# Tuning a minibinder against a Crp/Fnr family regulator

The target is a Crp/Fnr family transcriptional regulator from Actinomycetes: MEWPLLASLAPEQRTELLSRTTIRDVVRGQFVVREGEPSDSFHLIEEGHLAVRVSTADGDTATLNVLGPGDSFGELSLLRDDAPTRSASVVALERSRTRALSAADFAGFRRDHHGAEHLLLQLLGQRVEELSTRLVEVMYDDLGRRVERRLRDLVAAYATGDDGPVEIPLTQEDLAEIVGATRPSTNQALHDLAARGVVHLGRGRISVLDPSSLDGARPAGVARRPGVTR

The starting design is a 75-residue minibinder: MTPPEIREISRIGKQLLAYVKEIRAVVGMGHELLNRAIRILEKFIVVADGPQNAEAERLLYEYLEDYRETLRQIF

Predicted complex (target, then binder):
Amino acid sequence: MEWPLLASLAPEQRTELLSRTTIRDVVRGQFVVREGEPSDSFHLIEEGHLAVRVSTADGDTATLNVLGPGDSFGELSLLRDDAPTRSASVVALERSRTRALSAADFAGFRRDHHGAEHLLLQLLGQRVEELSTRLVEVMYDDLGRRVERRLRDLVAAYATGDDGPVEIPLTQEDLAEIVGATRPSTNQALHDLAARGVVHLGRGRISVLDPSSLDGARPAGVARRPGVTR
Amino acid sequence: MTPPEIREISRIGKQLLAYVKEIRAVVGMGHELLNRAIRILEKFIVVADGPQNAEAERLLYEYLEDYRETLRQIF
Repeated sequence: MEWPLLASLAPEQRTELLSRTTIRDVVRGQFVVREGEPSDSFHLIEEGHLAVRVSTADGDTATLNVLGPGDSFGELSLLRDDAPTRSASVVALERSRTRALSAADFAGFRRDHHGAEHLLLQLLGQRVEELSTRLVEVMYDDLGRRVERRLRDLVAAYATGDDGPVEIPLTQEDLAEIVGATRPSTNQALHDLAARGVVHLGRGRISVLDPSSLDGARPAGVARRPGVTR
Repeated sequence: MTPPEIREISRIGKQLLAYVKEIRAVVGMGHELLNRAIRILEKFIVVADGPQNAEAERLLYEYLEDYRETLRQIF
């Protein structure tokens, strides 16, 4: 198994870092971390797929993204000495394995190895790049494109491996919050997708009928704004 | 921009500020480009959290472009 963020470590340093981790094996539906719990560990995902989920206003949960082998989460646990809490739950979508690293174990590794600072920089740099891209998207992309991109991300999270529709248990209001737009404008974008046969809008659910059309389809003759993903 | 969009860019800006400050802590507090990025993000957040009008919107786009150029030079 390879994590891209560890690529800057020498092989012996990578082995040493991994030796400080604790293996967590979970089955489908088990939580690796729970929203509101103390944030005390960083996790490298070795096997399986896990959903990042938050509580919604109506008491349901929403999946914000899916993590797989090579991904990581909880990096601020390694850098902060205040007692932060988890802002989201991470739940296994299938049999999964993570390697957990406490702040104390990382501090020990960091004292012993200058390569640890490369690891931190890669982690932090990845987060900055992700957030910067999102900022550009909110400020430059038209709403239709932003909605399609968020739905594509959510399809990856909820897909069951079947070729059929993907069910996303979000209200149109929930999606508006995730996209960072008004409810009426988000509803209009969703209805435009529905008119194209891409989605079906149900009570508290968005069924994605044609996932392959997301983020790449536009009605003919619609003027385009410059994209923000450069 | 709509009020939800302004709230979202303010939230993202604050997250970016936190992460860029952590990068600076690792790299060195005297890093000129990181210090510049931090100053731009701080101004961006002040404008995003302040009264919204045409000048505020112009400044938000100006600061975003300054931030993007500064980030390109860092990475």

The site centers on a helical stretch of the target from Glu117 to Tyr140, flanked by patches around target Glu75 and Gly180. Binder helix 1 lies along this stretch, helix 3 runs beside it, and helix 2 contributes Phe44. All structures and binding effects here are computed rather than measured, so read them as predictions.

Each variant is compared with the baseline, the best design so far, which at first is the starting design. Mutations always refer to the binder.

## Along helix 1

The first variant is p.Tyr19Arg. Binder Tyr19 hydrogen-bonds to target Glu75 and rests against target Leu76, Leu124, Arg127 and Leu131. The complex with this variant is predicted to be about as tight as with the baseline, which stays. Arg19 forms a salt bridge with target Glu75 but touches fewer leucines and sits near the positive charge of target Arg127, so gains and costs may cancel.

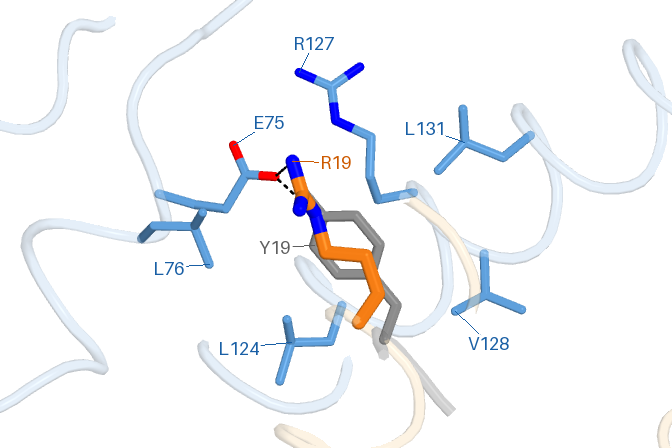
Binder p.Tyr19Arg, with the old side chain in gray, the new one in orange, and target residues including Glu75, Leu76 and Arg127 in blue. Each close-up shows one of several predicted models, with close polar atoms joined by dashes; some don't hold up in repeat predictions, and the text doesn't count them.

Next, p.Leu16Tyr replaces a leucine that lies against target Val128, Leu131 and Ser132. Grafting it onto the baseline loosens the predicted grip, so leucine stays. Tyrosine reaches the same residues, but hydrogen bonds from binder Tyr67 to target Ser132 and from binder Glu5 to target Gly180 disappear. The larger ring may nudge the binder out of position.

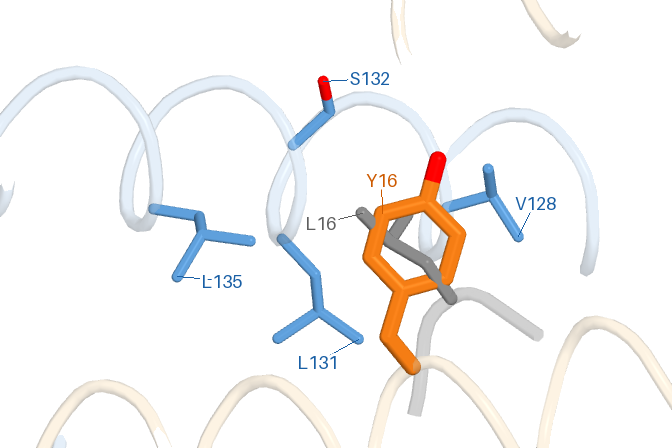
Binder p.Leu16Tyr beside target Val128, Leu131, Ser132 and Leu135.

With p.Tyr19Leu, the binder exchanges the tyrosine that bonds to target Glu75 for a smaller, nonpolar residue. Predicted binding stays put, and so does the baseline. Leu19 meets target Leu76, Arg127 and Val128, while binder Glu22 gains a salt bridge with target Arg80. The tyrosine's hydrogen bond appears replaceable by other contacts.

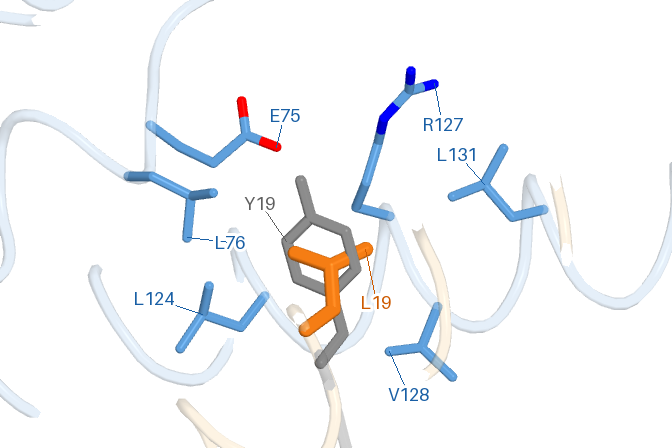
Binder p.Tyr19Leu near target Glu75, Leu76, Arg127 and Val128.

The pair p.Pro4Ala and p.Val26Ile alters both ends of helix 1. Pro4 touches target Ala181 and Thr182, and Val26 touches target Glu117, Leu120 and Leu121. This variant is expected to bind about as tightly as the baseline and is set aside. Ala4 keeps target Ala181 and Ile26 keeps both leucines, suggesting that the lost polar neighbors matter little.

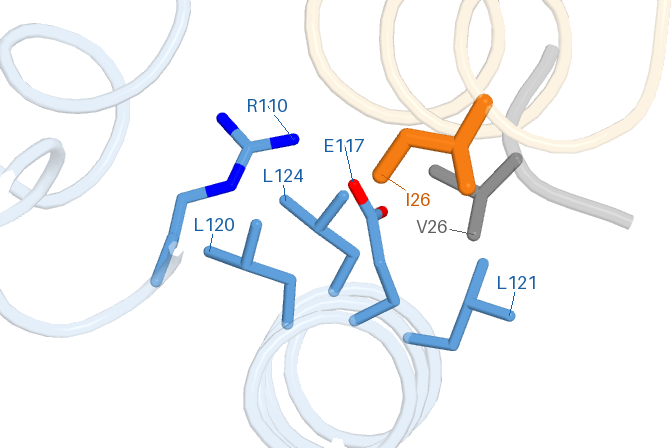
Binder p.Val26Ile near target Glu117, Leu120 and Leu121.

Now combine p.Ile12Leu with p.Glu22Val. Ile12 sits against target Leu131, Arg134 and Leu135, and Glu22 against target Leu79 and Leu124. Adding the pair improves the modeled grip, and both mutations enter the baseline.

Leu12 retains target Arg134 and Leu135. Val22 keeps its predecessor's neighbors and adds target Leu76 and Arg80, while binder Arg11 now reaches target Leu64. A leucine-rich patch plausibly suits valine better than glutamate, whose charge is costly to shield from water, but this variant cannot separate the two mutations.

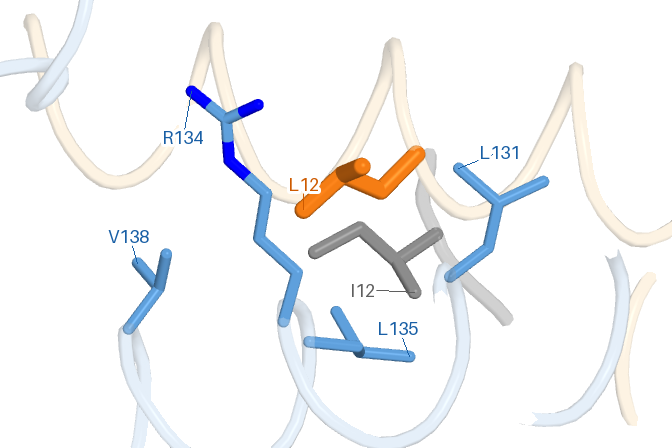
Binder p.Ile12Leu among target Leu131, Arg134, Leu135 and Val138.

## The patch around target Leu135 and Met139

On helix 3, p.Leu64Met changes a binder leucine that contacts target Leu135, Val136, Met139 and Tyr140. Computed binding holds steady, and the mutation is not kept. Met64 touches only target Leu135 and Met139. A flexible hydrophobic chain of similar size seems to cover enough of this patch.

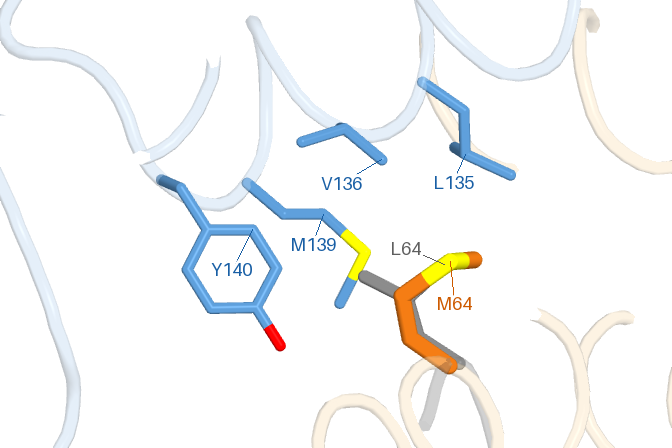
Binder p.Leu64Met facing target Leu135, Val136, Met139 and Tyr140.

On helix 2, p.Phe44Met replaces a ring that leans on target Leu135 and Met139. The modeled complex is about as tight as before, so phenylalanine remains. Met44 holds on to target Leu135 alone, which suggests that an aromatic ring is optional here.

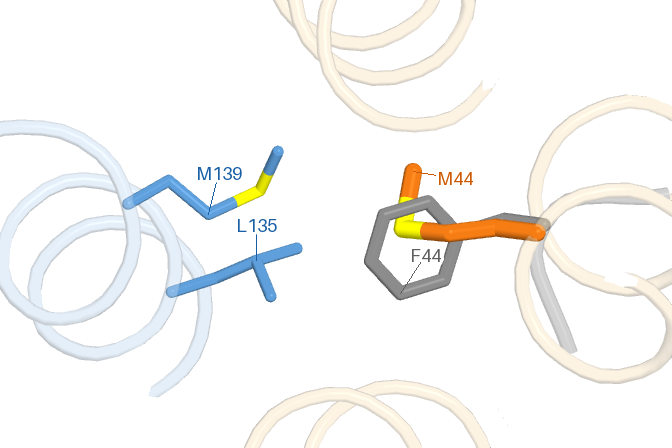
Binder p.Phe44Met beside target Leu135 and Met139.

## Around target Leu131 and Ser132

The mutation p.Tyr19Trp enlarges the ring that bonds to target Glu75 and lies among target Leu76, Leu124, Arg127 and Leu131. Placing it on the baseline weakens the predicted hold, and it is dropped. Trp19 keeps the same neighbors without the hydrogen bond, and binder Val26 loses target Leu121. Because leucine also lacks that bond and is tolerated, tryptophan's bulk or shape is the likelier cause.

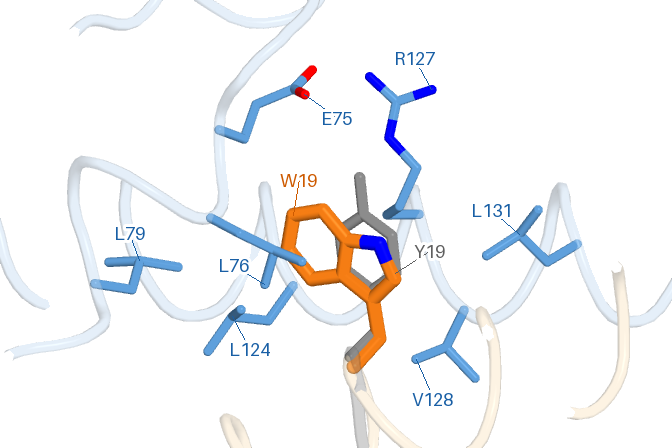
Binder p.Tyr19Trp among target Glu75, Leu76, Leu124, Arg127 and Leu131.

Consider p.Leu16Trp together with p.Val20Leu. Leu16 contacts target Val128, Leu131 and Ser132, whereas Val20 only grazes target Val128. Predicted binding goes down, and neither is kept. Trp16 adds target Leu135 and Leu20 stays marginal, but binder Val26, Leu64 and Tyr67 all lose contacts. The resemblance to p.Leu16Tyr suggests crowding at position 16, although a contribution from Leu20 cannot be excluded.

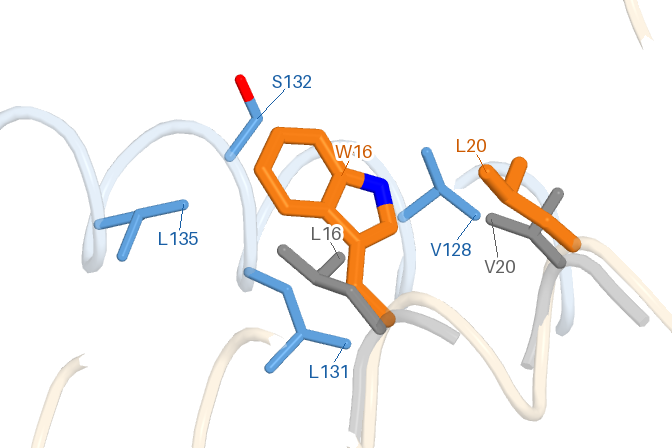
Binder p.Leu16Trp and p.Val20Leu with target Val128, Leu131, Ser132 and Leu135.

Next, p.Tyr67Ser shortens the helix 3 residue that hydrogen-bonds to target Ser132. The variant is predicted to bind about as tightly as the baseline, which stands. Ser67 makes no lasting contact with the target, and binder Leu16 also loses target Ser132. The hydrogen bond thus appears dispensable, so its loss alone probably does not explain the results at position 16.

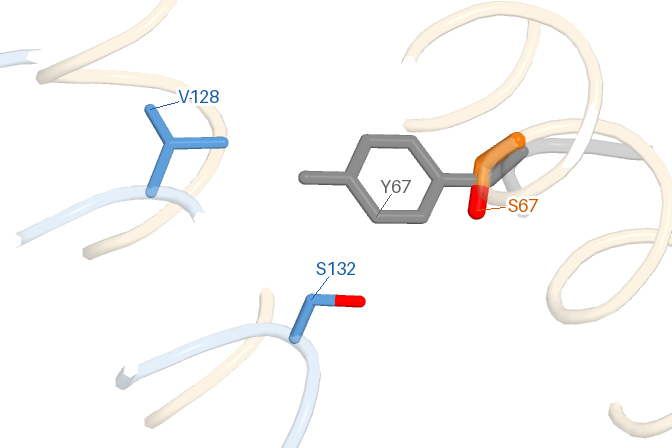
Binder p.Tyr67Ser with target Val128 and Ser132.

## The early turns of helix 1

The mutations p.Glu8Asp and p.Ile9Asp change adjacent residues. Glu8 forms a salt bridge with target Arg134, and Ile9 nestles among target Leu135, Val138 and Met139. Grafting them onto the baseline greatly loosens the predicted grip, and both are discarded. The variant cannot be placed reliably on the target, so its contacts are unknown. Putting a charge into the hydrophobic seat of Ile9 is a likely cause, though neither mutation is tested alone.

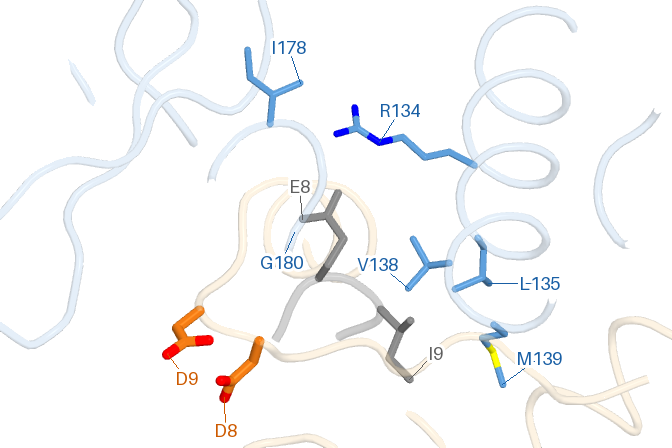
Binder p.Glu8Asp and p.Ile9Asp, laid onto the earlier design's pose, with target Arg134, Leu135, Val138 and Met139.

With p.Glu8Met, the salt-bridge partner of target Arg134 becomes an uncharged residue. Predicted binding goes up, and the mutation joins the baseline. Met8 lies against target Gly180, and binder Glu5 regains a backbone hydrogen bond to that glycine, absent since the mutations at positions 12 and 22. A better fit against this target loop may outweigh the lost charge pair.

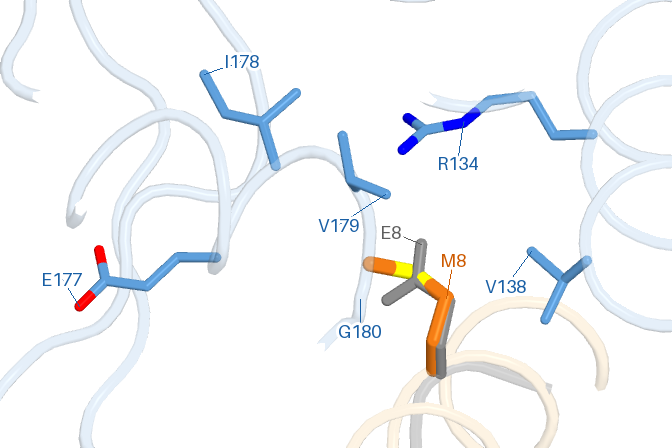
Binder p.Glu8Met near target Arg134, Val138, Ile178 and Gly180.

## Helix 1 and the edge at target Tyr140

The next variant joins p.Ile23Lys and p.Tyr61Asn. Ile23 touches target Leu124, while Tyr61 rests on target Met139 and Tyr140 and hydrogen-bonds to the methionine's backbone. The computed complex is about as tight as with the baseline, so neither is adopted. Lys23 still reaches target Leu124, perhaps through the nonpolar stem of its side chain. Asn61 only brushes its neighbors, suggesting that this edge contributes little.

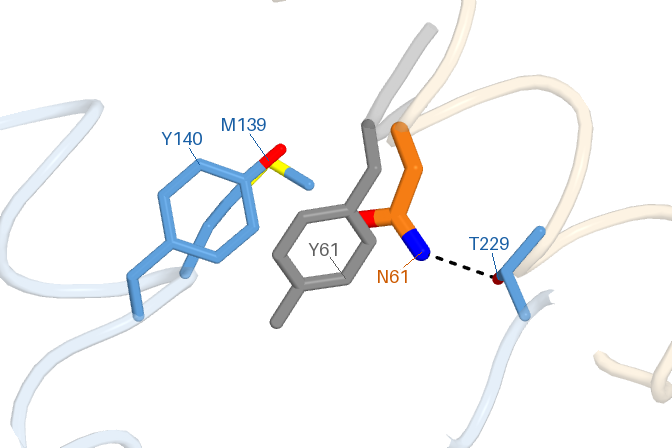
Binder p.Tyr61Asn near target Met139 and Tyr140.

Here p.Pro4Ala returns alongside p.Leu12Ile, which restores the starting residue. Pro4 contacts target Ala181 and Thr182, and Leu12 contacts target Arg134 and Leu135. Introducing both leaves the expected grip essentially unchanged, and the baseline stands. Ala4 loses target Thr182, and Ile12 recovers target Leu131. Either isomer seems to serve at position 12, which points indirectly to Val22 as the source of the earlier gain.

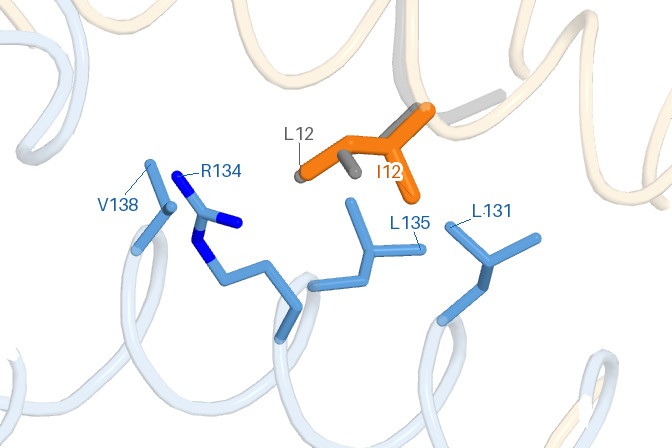
Binder p.Leu12Ile among target Leu131, Arg134, Leu135 and Val138.

Together, p.Tyr61Ser and p.Glu65Asp shorten residues that hydrogen-bond to the backbone of target Met139 and to target Tyr140, respectively. Modeled binding stays level, and the pair is not carried forward. Ser61 now bonds to target Tyr140, which Asp65 scarcely reaches. The new bond may compensate, or these bonds may simply be worth little.

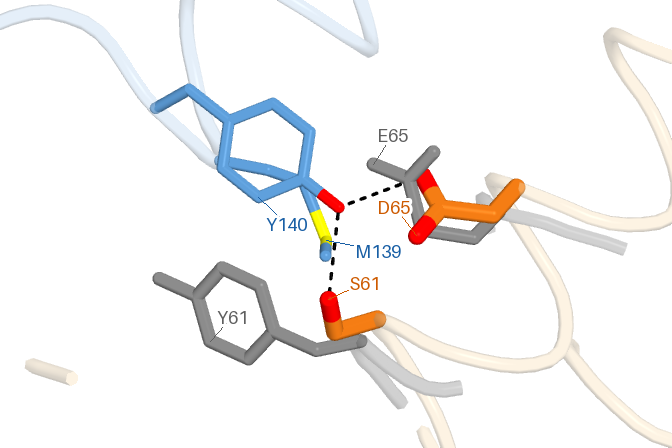
Binder p.Tyr61Ser and p.Glu65Asp with target Met139 and Tyr140.

Another pairing is p.Leu60Gln with p.Glu65Ile. Leu60 only skims target Met139, while Glu65 bonds to target Tyr140. The variant is expected to bind about as tightly as the baseline, which is retained. Gln60 remains peripheral, and Ile65 makes only glancing contact with target Tyr140. The bond goes unreplaced, supporting the view that it adds little.

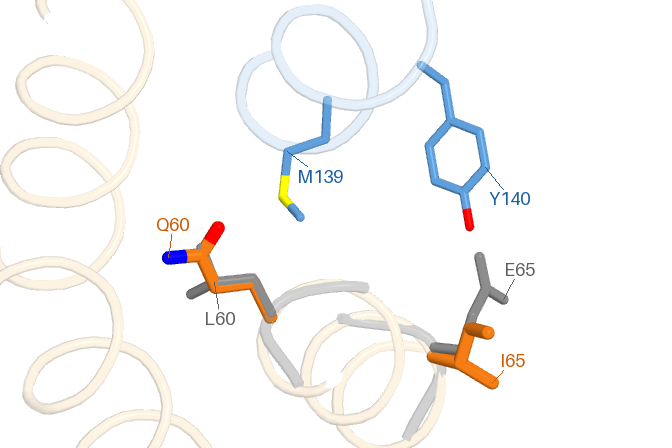
Binder p.Leu60Gln and p.Glu65Ile with target Met139 and Tyr140.

Back on helix 1, p.Ile23Trp comes with p.Val26Ser. Ile23 touches target Leu124, and Val26 touches target Glu117 and Leu121. Grafting on the pair leaves the predicted grip about the same, so the baseline holds. Trp23 extends to target Val128, while Ser26 hardly meets target Leu121 and Leu124. Added and lost packing may balance, or both positions may be permissive.

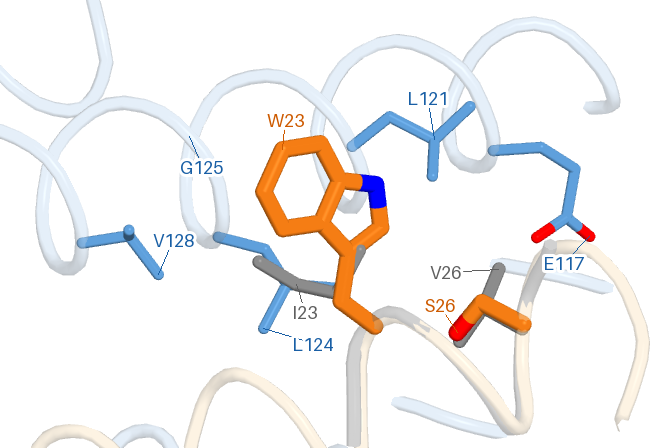
Binder p.Ile23Trp and p.Val26Ser near target Glu117, Leu121, Leu124 and Val128.

## The whole interface

The best design overall carries p.Glu8Met, p.Ile12Leu and p.Glu22Val, and it is predicted to bind far more tightly than the starting design.

Its sequence is: MTPPEIRMISRLGKQLLAYVKVIRAVVGMGHELLNRAIRILEKFIVVADGPQNAEAERLLYEYLEDYRETLRQIF

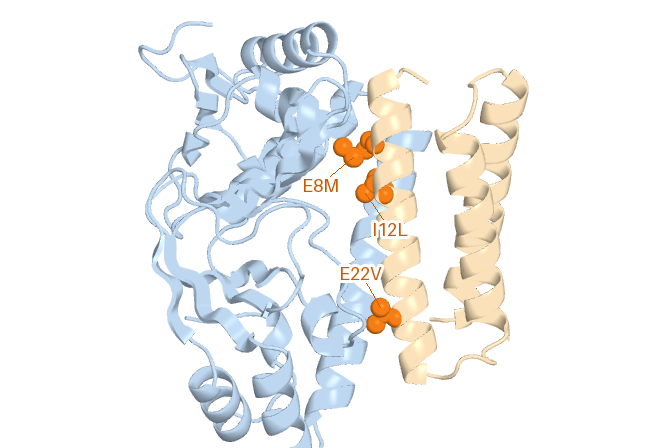
The final complex, with the target in pale blue, the binder in pale orange, and the side chains that differ from the start as orange spheres.

The predictions favor a binder that lays moderately sized hydrophobic side chains along the target's helix. Binder Ile9, Leu12, Leu16 and Tyr19 form the center of this stripe, with Phe44 and Leu64 covering target Leu135 and Met139 from the neighboring helices. On the flanks, they favor methionine over glutamate at position 8, beside target Gly180. Less certainly, they favor valine at position 22, against target Leu76, Leu79 and Leu124.

Several binder positions appear to offer a choice. Position 12 takes leucine or isoleucine, position 19 takes tyrosine, leucine or arginine, and positions 44 and 64 each accept methionine. Positions 4, 23, 26 and 60 tolerate the paired mutations tried, and the hydrogen bonds from positions 61, 65 and 67 seem optional.

What the predictions disfavor is extra bulk or misplaced charge in the central stripe. Avoid large aromatic rings at position 16, tryptophan at position 19 and, above all, aspartates together at positions 8 and 9. The hydrophobic surface formed by target Leu135, Val138 and Met139 most likely needs a nonpolar partner at binder position 9.